Interviewer: The target is small ribosomal subunit protein bS6 from Dehalococcoidia: MAVESVEGLKRTKKTKDKETKAKEDNKQRDFEMVLIIDPEAEGEKFNTILDNVNKLISGLGGEVSGVEQWGKRKLAYPIKGLTEGNYVLTRLKMEPSMNKELEVKLKISEDVIRHLLIKLTD

The starting binder is an antibody Fv: VH: EVQLVESGGGLVQPGGSLRLSCAASGFTFSTSTMNWVRQAPGKGLEWVSYILSSGKFLYYADSVKGRFTISRDNAKNSLYLQMNSLRAEDTAVYYCARKRSGSPGSPSENYVDYWGQGTLVTVSS VL: DIVMTQSPLSLPVTPGEPASISCRSSQSLLDAFGKNRLDWYLQKPGQSPQLLIYLASNRFSGVPDRFSGSGSGTDFTLKISRVEAEDVGVYYCMQNYSDPTFGQGTRLEIK

Co-folded model of the target and the binder:
Amino acid sequence: MAVESVEGLKRTKKTKDKETKAKEDNKQRDFEMVLIIDPEAEGEKFNTILDNVNKLISGLGGEVSGVEQWGKRKLAYPIKGLTEGNYVLTRLKMEPSMNKELEVKLKISEDVIRHLLIKLTD
Amino acid sequence: EVQLVESGGGLVQPGGSLRLSCAASGFTFSTSTMNWVRQAPGKGLEWVSYILSSGKFLYYADSVKGRFTISRDNAKNSLYLQMNSLRAEDTAVYYCARKRSGSPGSPSENYVDYWGQGTLVTVSS
Amino acid sequence: DIVMTQSPLSLPVTPGEPASISCRSSQSLLDAFGKNRLDWYLQKPGQSPQLLIYLASNRFSGVPDRFSGSGSGTDFTLKISRVEAEDVGVYYCMQNYSDPTFGQGTRLEIK
């Protein structure tokens, strides 16, 4: 009936704001990330470090779509007294709203010396 | 079918410039690492440059650093090599090549698997 | 840069006989996942290079099983169990441990 009502009115303004935020947060985008990992990490230790990064991405609703091992390389500048690191490229899909949380959690990691996260554009 | 087609080669004088293009099809270009590799006439292969999917991570061999610029346009499925301050030793066939990415289950399976036919650059006075 | 050294540089072979090509690197190619980052390519006359073997020992799709790769660390070998006429060309090893570098090439010819 025509008595739809006070609930309908309240819904118009509040729902619009919520839907706008949901639209902005719903889209997953492609990213690529360069990880520089402890040069002394090998074998199972290295696998565990990378697995923890993959789990972190999954826990934020993301998905790892590609990985490229680039080996041990010299750093352009010493980082934490290190002159080299293990370079890993990770391609992932993730909502851009999760970028800051991912970067904060990676910065806390003792095993990831440095990371650089770049959003892919069409 | 993966296809890579280079173009833009030709004759140029020392100190000149030339821009190479590589048109890609048959795979997802926008998520692939791409490479330029060259071969001087009668000589072996020399890696020149690579560029990651974003176009923000670049690398060059010391022999071309500062003179060559690699770039990509993911909307056009195209890879480019801008070559400036060309020298006689830059004379070569230039190949475009794709690098396959590994997966979380096979992270080390990244290798260059497909090559274009090449385009000849001749730097001569 | 990692220097890759191939031997022999010229390899004449009678059809039906085996062939072996050596590749040595100036440093270990063993990556943090325990894989040897060494790939083999064949460039047939007038053609672009084609991948034969990746990660030292894995045959790429469509490569005949007469091709095999082996080795670890700094010493690697490509073997052809029975050379055929279509195997003529130049064979390159390439390290993919860091920024890629190639061996000098081994020219295989039928004799």

Where do they meet?

Designer: Mainly on the target's strands, around Glu32, Glu68, Trp70 and Arg91, and on the helix bearing Phe46 and Leu50. Binder residues carry HC or LC, for heavy or light chain, numbered sequentially along each; all others are the target's. Every structure and outcome here is a computed prediction, unconfirmed by experiment.

Interviewer: HC Ser101, in CDR-H3, hydrogen-bonds to Glu68 and Arg91. Is the S101K variant predicted to bind worse than the starting design?

Designer: No, it is equivalent. The lysine only grazes Arg91, but HC Lys99 gains a salt bridge to Glu68, perhaps offsetting the lost bonds.

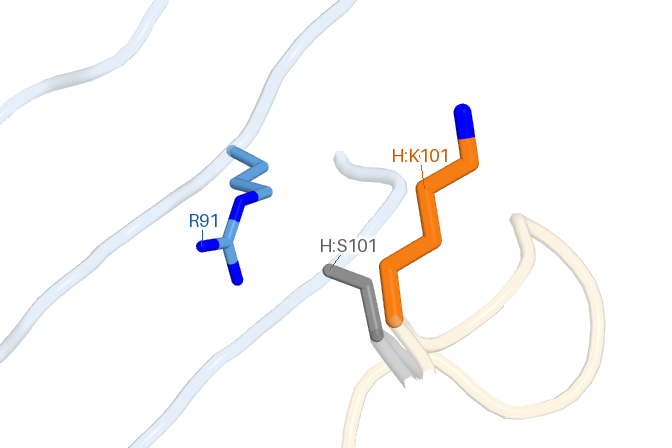
HC S101K near Arg91, with the old binder overlaid on the new pose; old side chains are gray, new ones orange and target residues blue. These views use one predicted model apiece and draw its polar contacts as dashes; the text follows the consensus of the predictions, so the two can differ.

Interviewer: Is it a worse binder after HC S101D replaces that same serine?

Designer: No, predicted binding is about the same. The aspartate forms a salt bridge with Arg91 but sits near the negative Glu68, so attraction and repulsion may cancel.

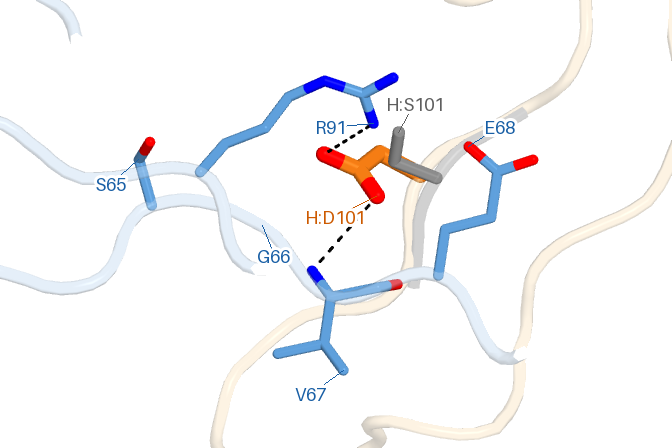
HC S101D beside Gly66, Glu68 and Arg91.

Interviewer: How is predicted binding affected by HC S101R?

Designer: It isn't, really. The pose shifts, and the arginine hydrogen-bonds to Ser65 while lying near the like-charged Arg91. HC Lys99 again pairs with Glu68, possibly compensating. The serine stays.

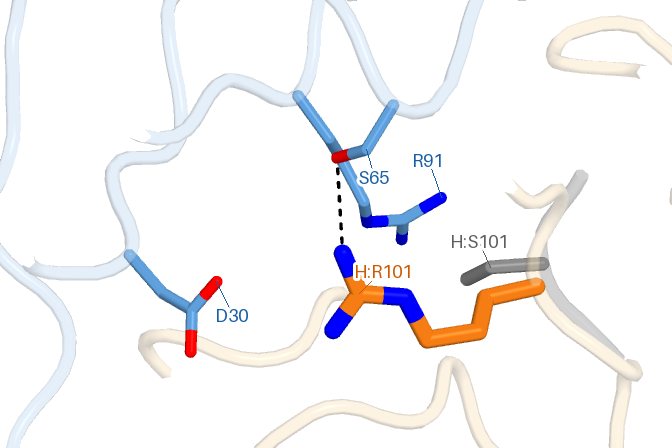
HC S101R near Ser65 and Arg91, with the old binder overlaid on the new pose.

Interviewer: HC Pro107, also in CDR-H3, rests against Val67. Does P107N show enhanced predicted affinity over the starting design?

Designer: No, diminished. The asparagine finds no lasting contact. Proline probably offers both a nonpolar surface for the valine and a stiffer loop.

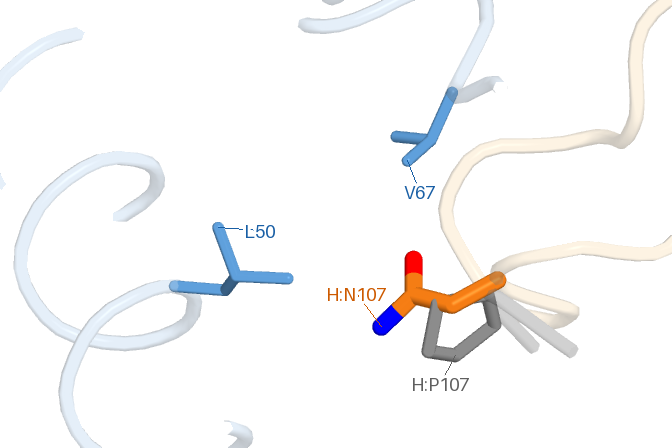
HC P107N with Leu50 and Val67.

Interviewer: LC Tyr97, in CDR-L3, lies against Lys72. Does Y97E retain, exceed or fall short of the starting design's modelled binding?

Designer: It retains it. The glutamate merely brushes Trp70, Gly71 and Lys72, forming no salt bridge. The ring's packing seems dispensable here, but with no gain, tyrosine remains.

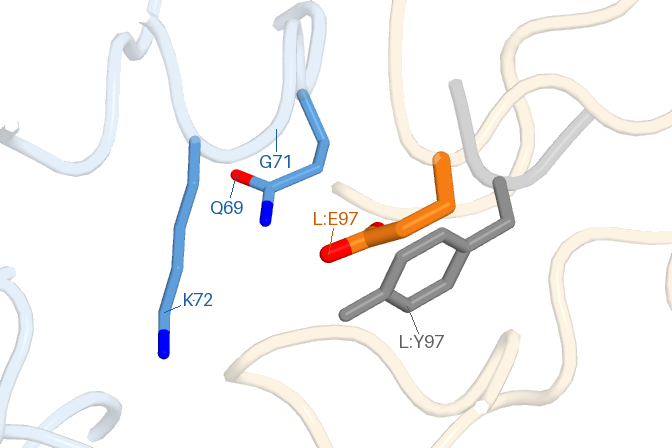
LC Y97E beside Gln69, Gly71 and Lys72.

Interviewer: HC Thr31, in CDR-H1, hydrogen-bonds through its backbone to Arg91. True or false: with T31Q, predicted binding falls below the starting design's.

Designer: False; it is predicted to bind better, and becomes the best design so far. Glutamine keeps the same backbone bond and adds nothing evident, so the contacts leave the gain unexplained.

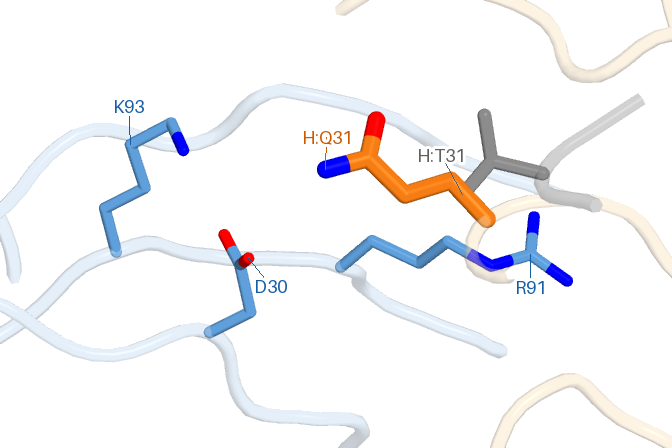
HC T31Q with Asp30, Arg91 and Lys93.

Interviewer: In this design LC Tyr97 only skims Trp70, Gly71 and Lys72. Is Y97Q predicted to bind worse than the best design so far?

Designer: Yes, it is worse. Glutamine skims the same residues. Elsewhere, CDR-H3 gains contacts while HC Ser53 loses Leu120. None of that clearly explains why glutamine costs something when glutamate did not.

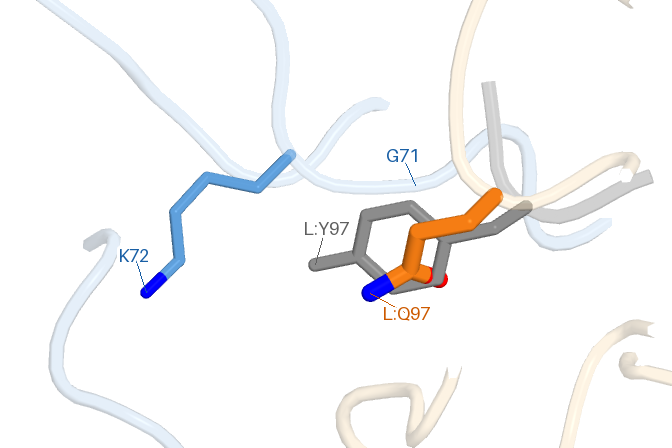
LC Y97Q beside Gly71 and Lys72.

Interviewer: LC Phe33, in CDR-L1, sits against Phe46, Leu50 and Gln69. Is the binder worse after F33L?

Designer: No, it is predicted to bind better, and the mutation is kept. Leucine touches Phe46 and Asn47, while HC Pro107 now reaches Leu50. A smaller hydrophobic side chain may still suit the helix while letting CDR-H3 settle closer.

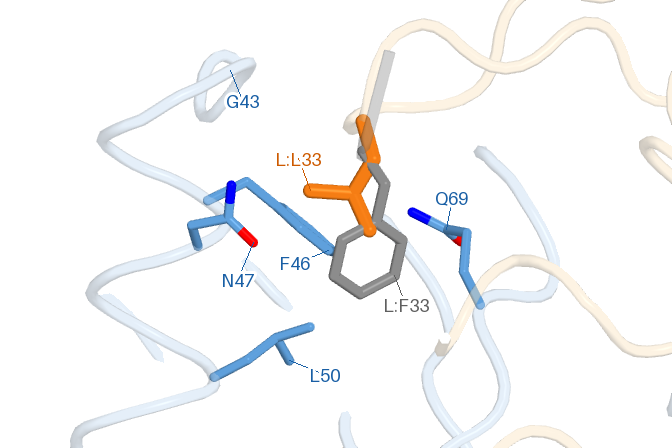
LC F33L with Phe46, Asn47, Leu50 and Gln69.

Interviewer: HC Ser103, in CDR-H3, now shares a backbone hydrogen bond with Val67. How does S103R affect predicted binding?

Designer: Hardly at all. Arginine makes only glancing contact with Val67, suggesting that bond contributes little. Serine stays.

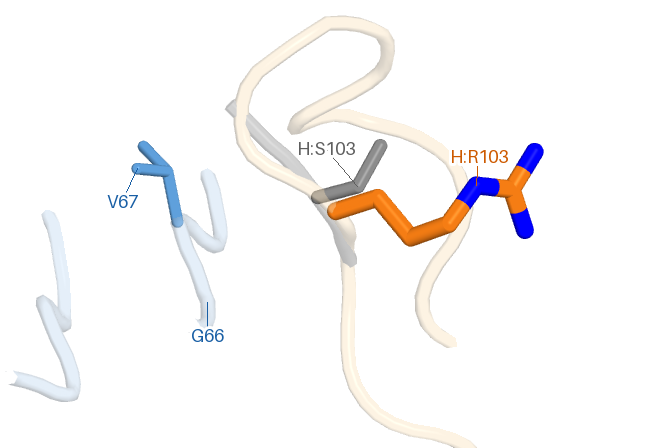
HC S103R beside Gly66 and Val67.

Interviewer: HC Leu52, in CDR-H2, nestles against Glu32, Trp70 and Leu89. Does L52F show enhanced predicted affinity over the best design so far?

Designer: Yes, greatly enhanced, so it is carried forward. Phenylalanine keeps those partners and adds Met1, while HC Thr33 and HC Ser101 regain contacts with Glu68. The larger ring probably fills this mostly hydrophobic patch more completely.

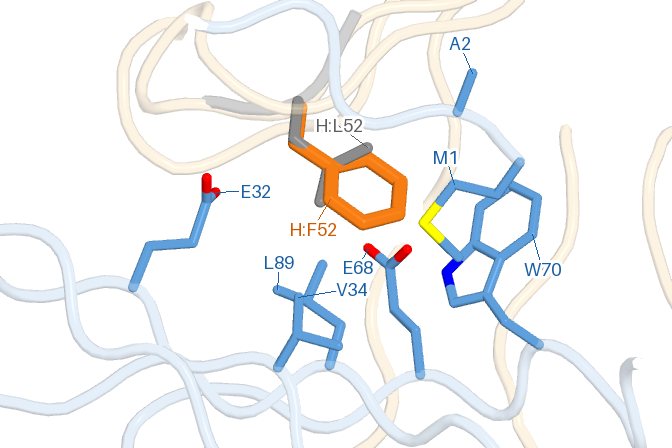
HC L52F among Met1, Glu32, Trp70 and Leu89.

Interviewer: HC Thr33, in CDR-H1, hydrogen-bonds to Glu68 and Arg91. Does T33H retain, exceed or fall short of the modelled binding of the best design so far?

Designer: It falls far short. Histidine still bonds to Glu68 and leans on Trp70, but loses Arg91. Backbone bonds also vanish, from HC Gln31 to Arg91 and from HC Ser53 and HC Ser54 to Glu32. The bulky ring likely pushes this network apart.

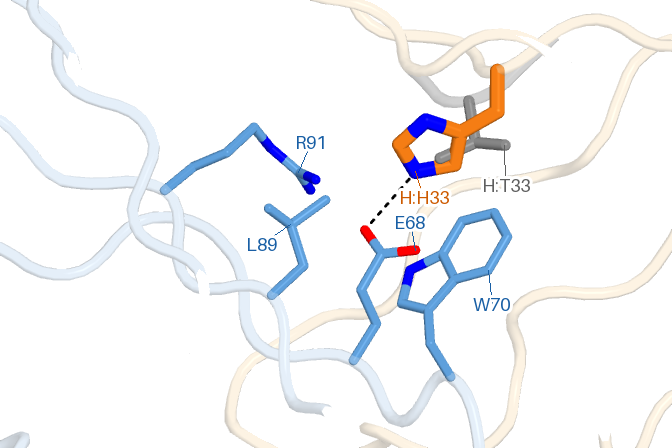
HC T33H with Glu68, Trp70 and Arg91.

Interviewer: LC Leu33 touches Phe46 and Asn47. True or false: with L33E, the binder is no longer expected to bind as well.

Designer: True, it is expected to bind less well. Glutamate keeps Phe46 but loses Asn47, and some hydrogen bonds elsewhere go. A charge is probably a poor match for this nonpolar helix surface.

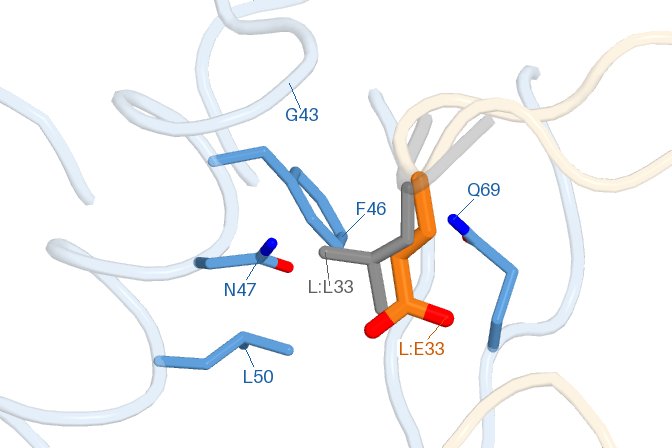
LC L33E with Phe46, Asn47 and Leu50.

Interviewer: HC Phe52 contacts Met1, Glu32, Trp70 and Leu89. Is F52G predicted to bind worse than the best design so far?

Designer: Yes, it is worse. Glycine scarcely reaches Glu32 and Trp70. HC Phe57 picks up Trp70, but apparently cannot replace the missing ring.

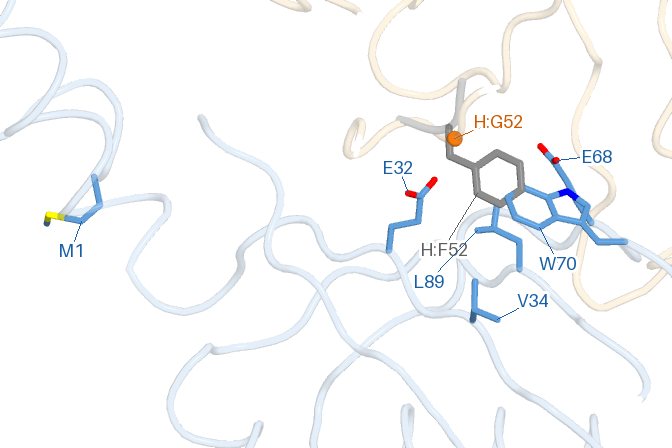
HC F52G with Met1, Glu32, Trp70 and Leu89.

Interviewer: HC Ser101 still hydrogen-bonds to Glu68 and Arg91. Is the binder worse after S101A?

Designer: No, predicted binding is about the same, and serine stays. Alanine rests on Gly66 and Glu68 without those bonds. Together with the charged replacements, this suggests the hydroxyl matters little.

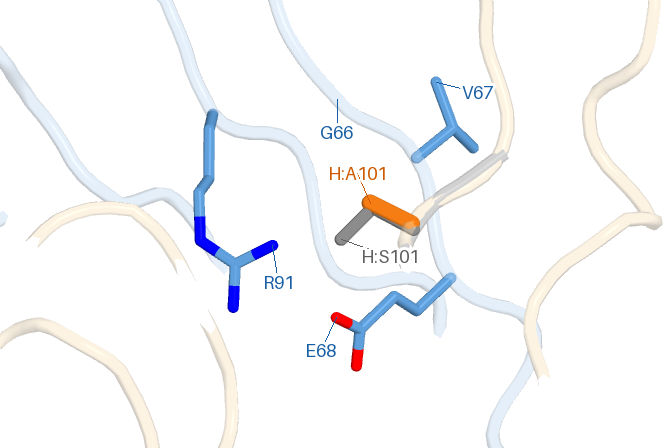
HC S101A beside Gly66, Glu68 and Arg91.

Interviewer: Which design comes out best overall?

Designer: The one combining HC T31Q, LC F33L and HC L52F. It is predicted to bind far better than the start, with a confidently modelled interface.

Its sequence is: VH: EVQLVESGGGLVQPGGSLRLSCAASGFTFSQSTMNWVRQAPGKGLEWVSYIFSSGKFLYYADSVKGRFTISRDNAKNSLYLQMNSLRAEDTAVYYCARKRSGSPGSPSENYVDYWGQGTLVTVSS VL: DIVMTQSPLSLPVTPGEPASISCRSSQSLLDALGKNRLDWYLQKPGQSPQLLIYLASNRFSGVPDRFSGSGSGTDFTLKISRVEAEDVGVYYCMQNYSDPTFGQGTRLEIK

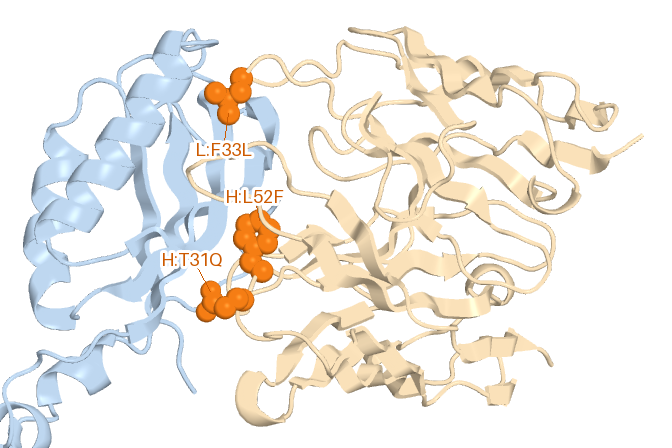
The final complex, with the target pale blue, the binder pale orange and side chains that differ from the start as orange spheres.

Interviewer: What does this target want from a binder?

Designer: The predictions favor an aromatic ring at HC 52 against Trp70 and Leu89, and small, polar threonine at HC 33 bridging Glu68 and Arg91. They favor leucine at LC 33 against Phe46, proline at HC 107 against Val67 and, for unclear reasons, glutamine at HC 31. HC Ser53 and HC Ser54 bond to Glu32, HC Phe57 covers Val34, Leu116 and Ile118, and LC Asp99 pairs with Arg73, though no trial tests those positions.

Charges added at HC 101, HC 103 or LC 97 bring no predicted gain. The predictions argue against glutamine at LC 97, asparagine at HC 107, glutamate at LC 33, stripping the side chain from HC 52 and, most strongly, crowding HC 33 with histidine.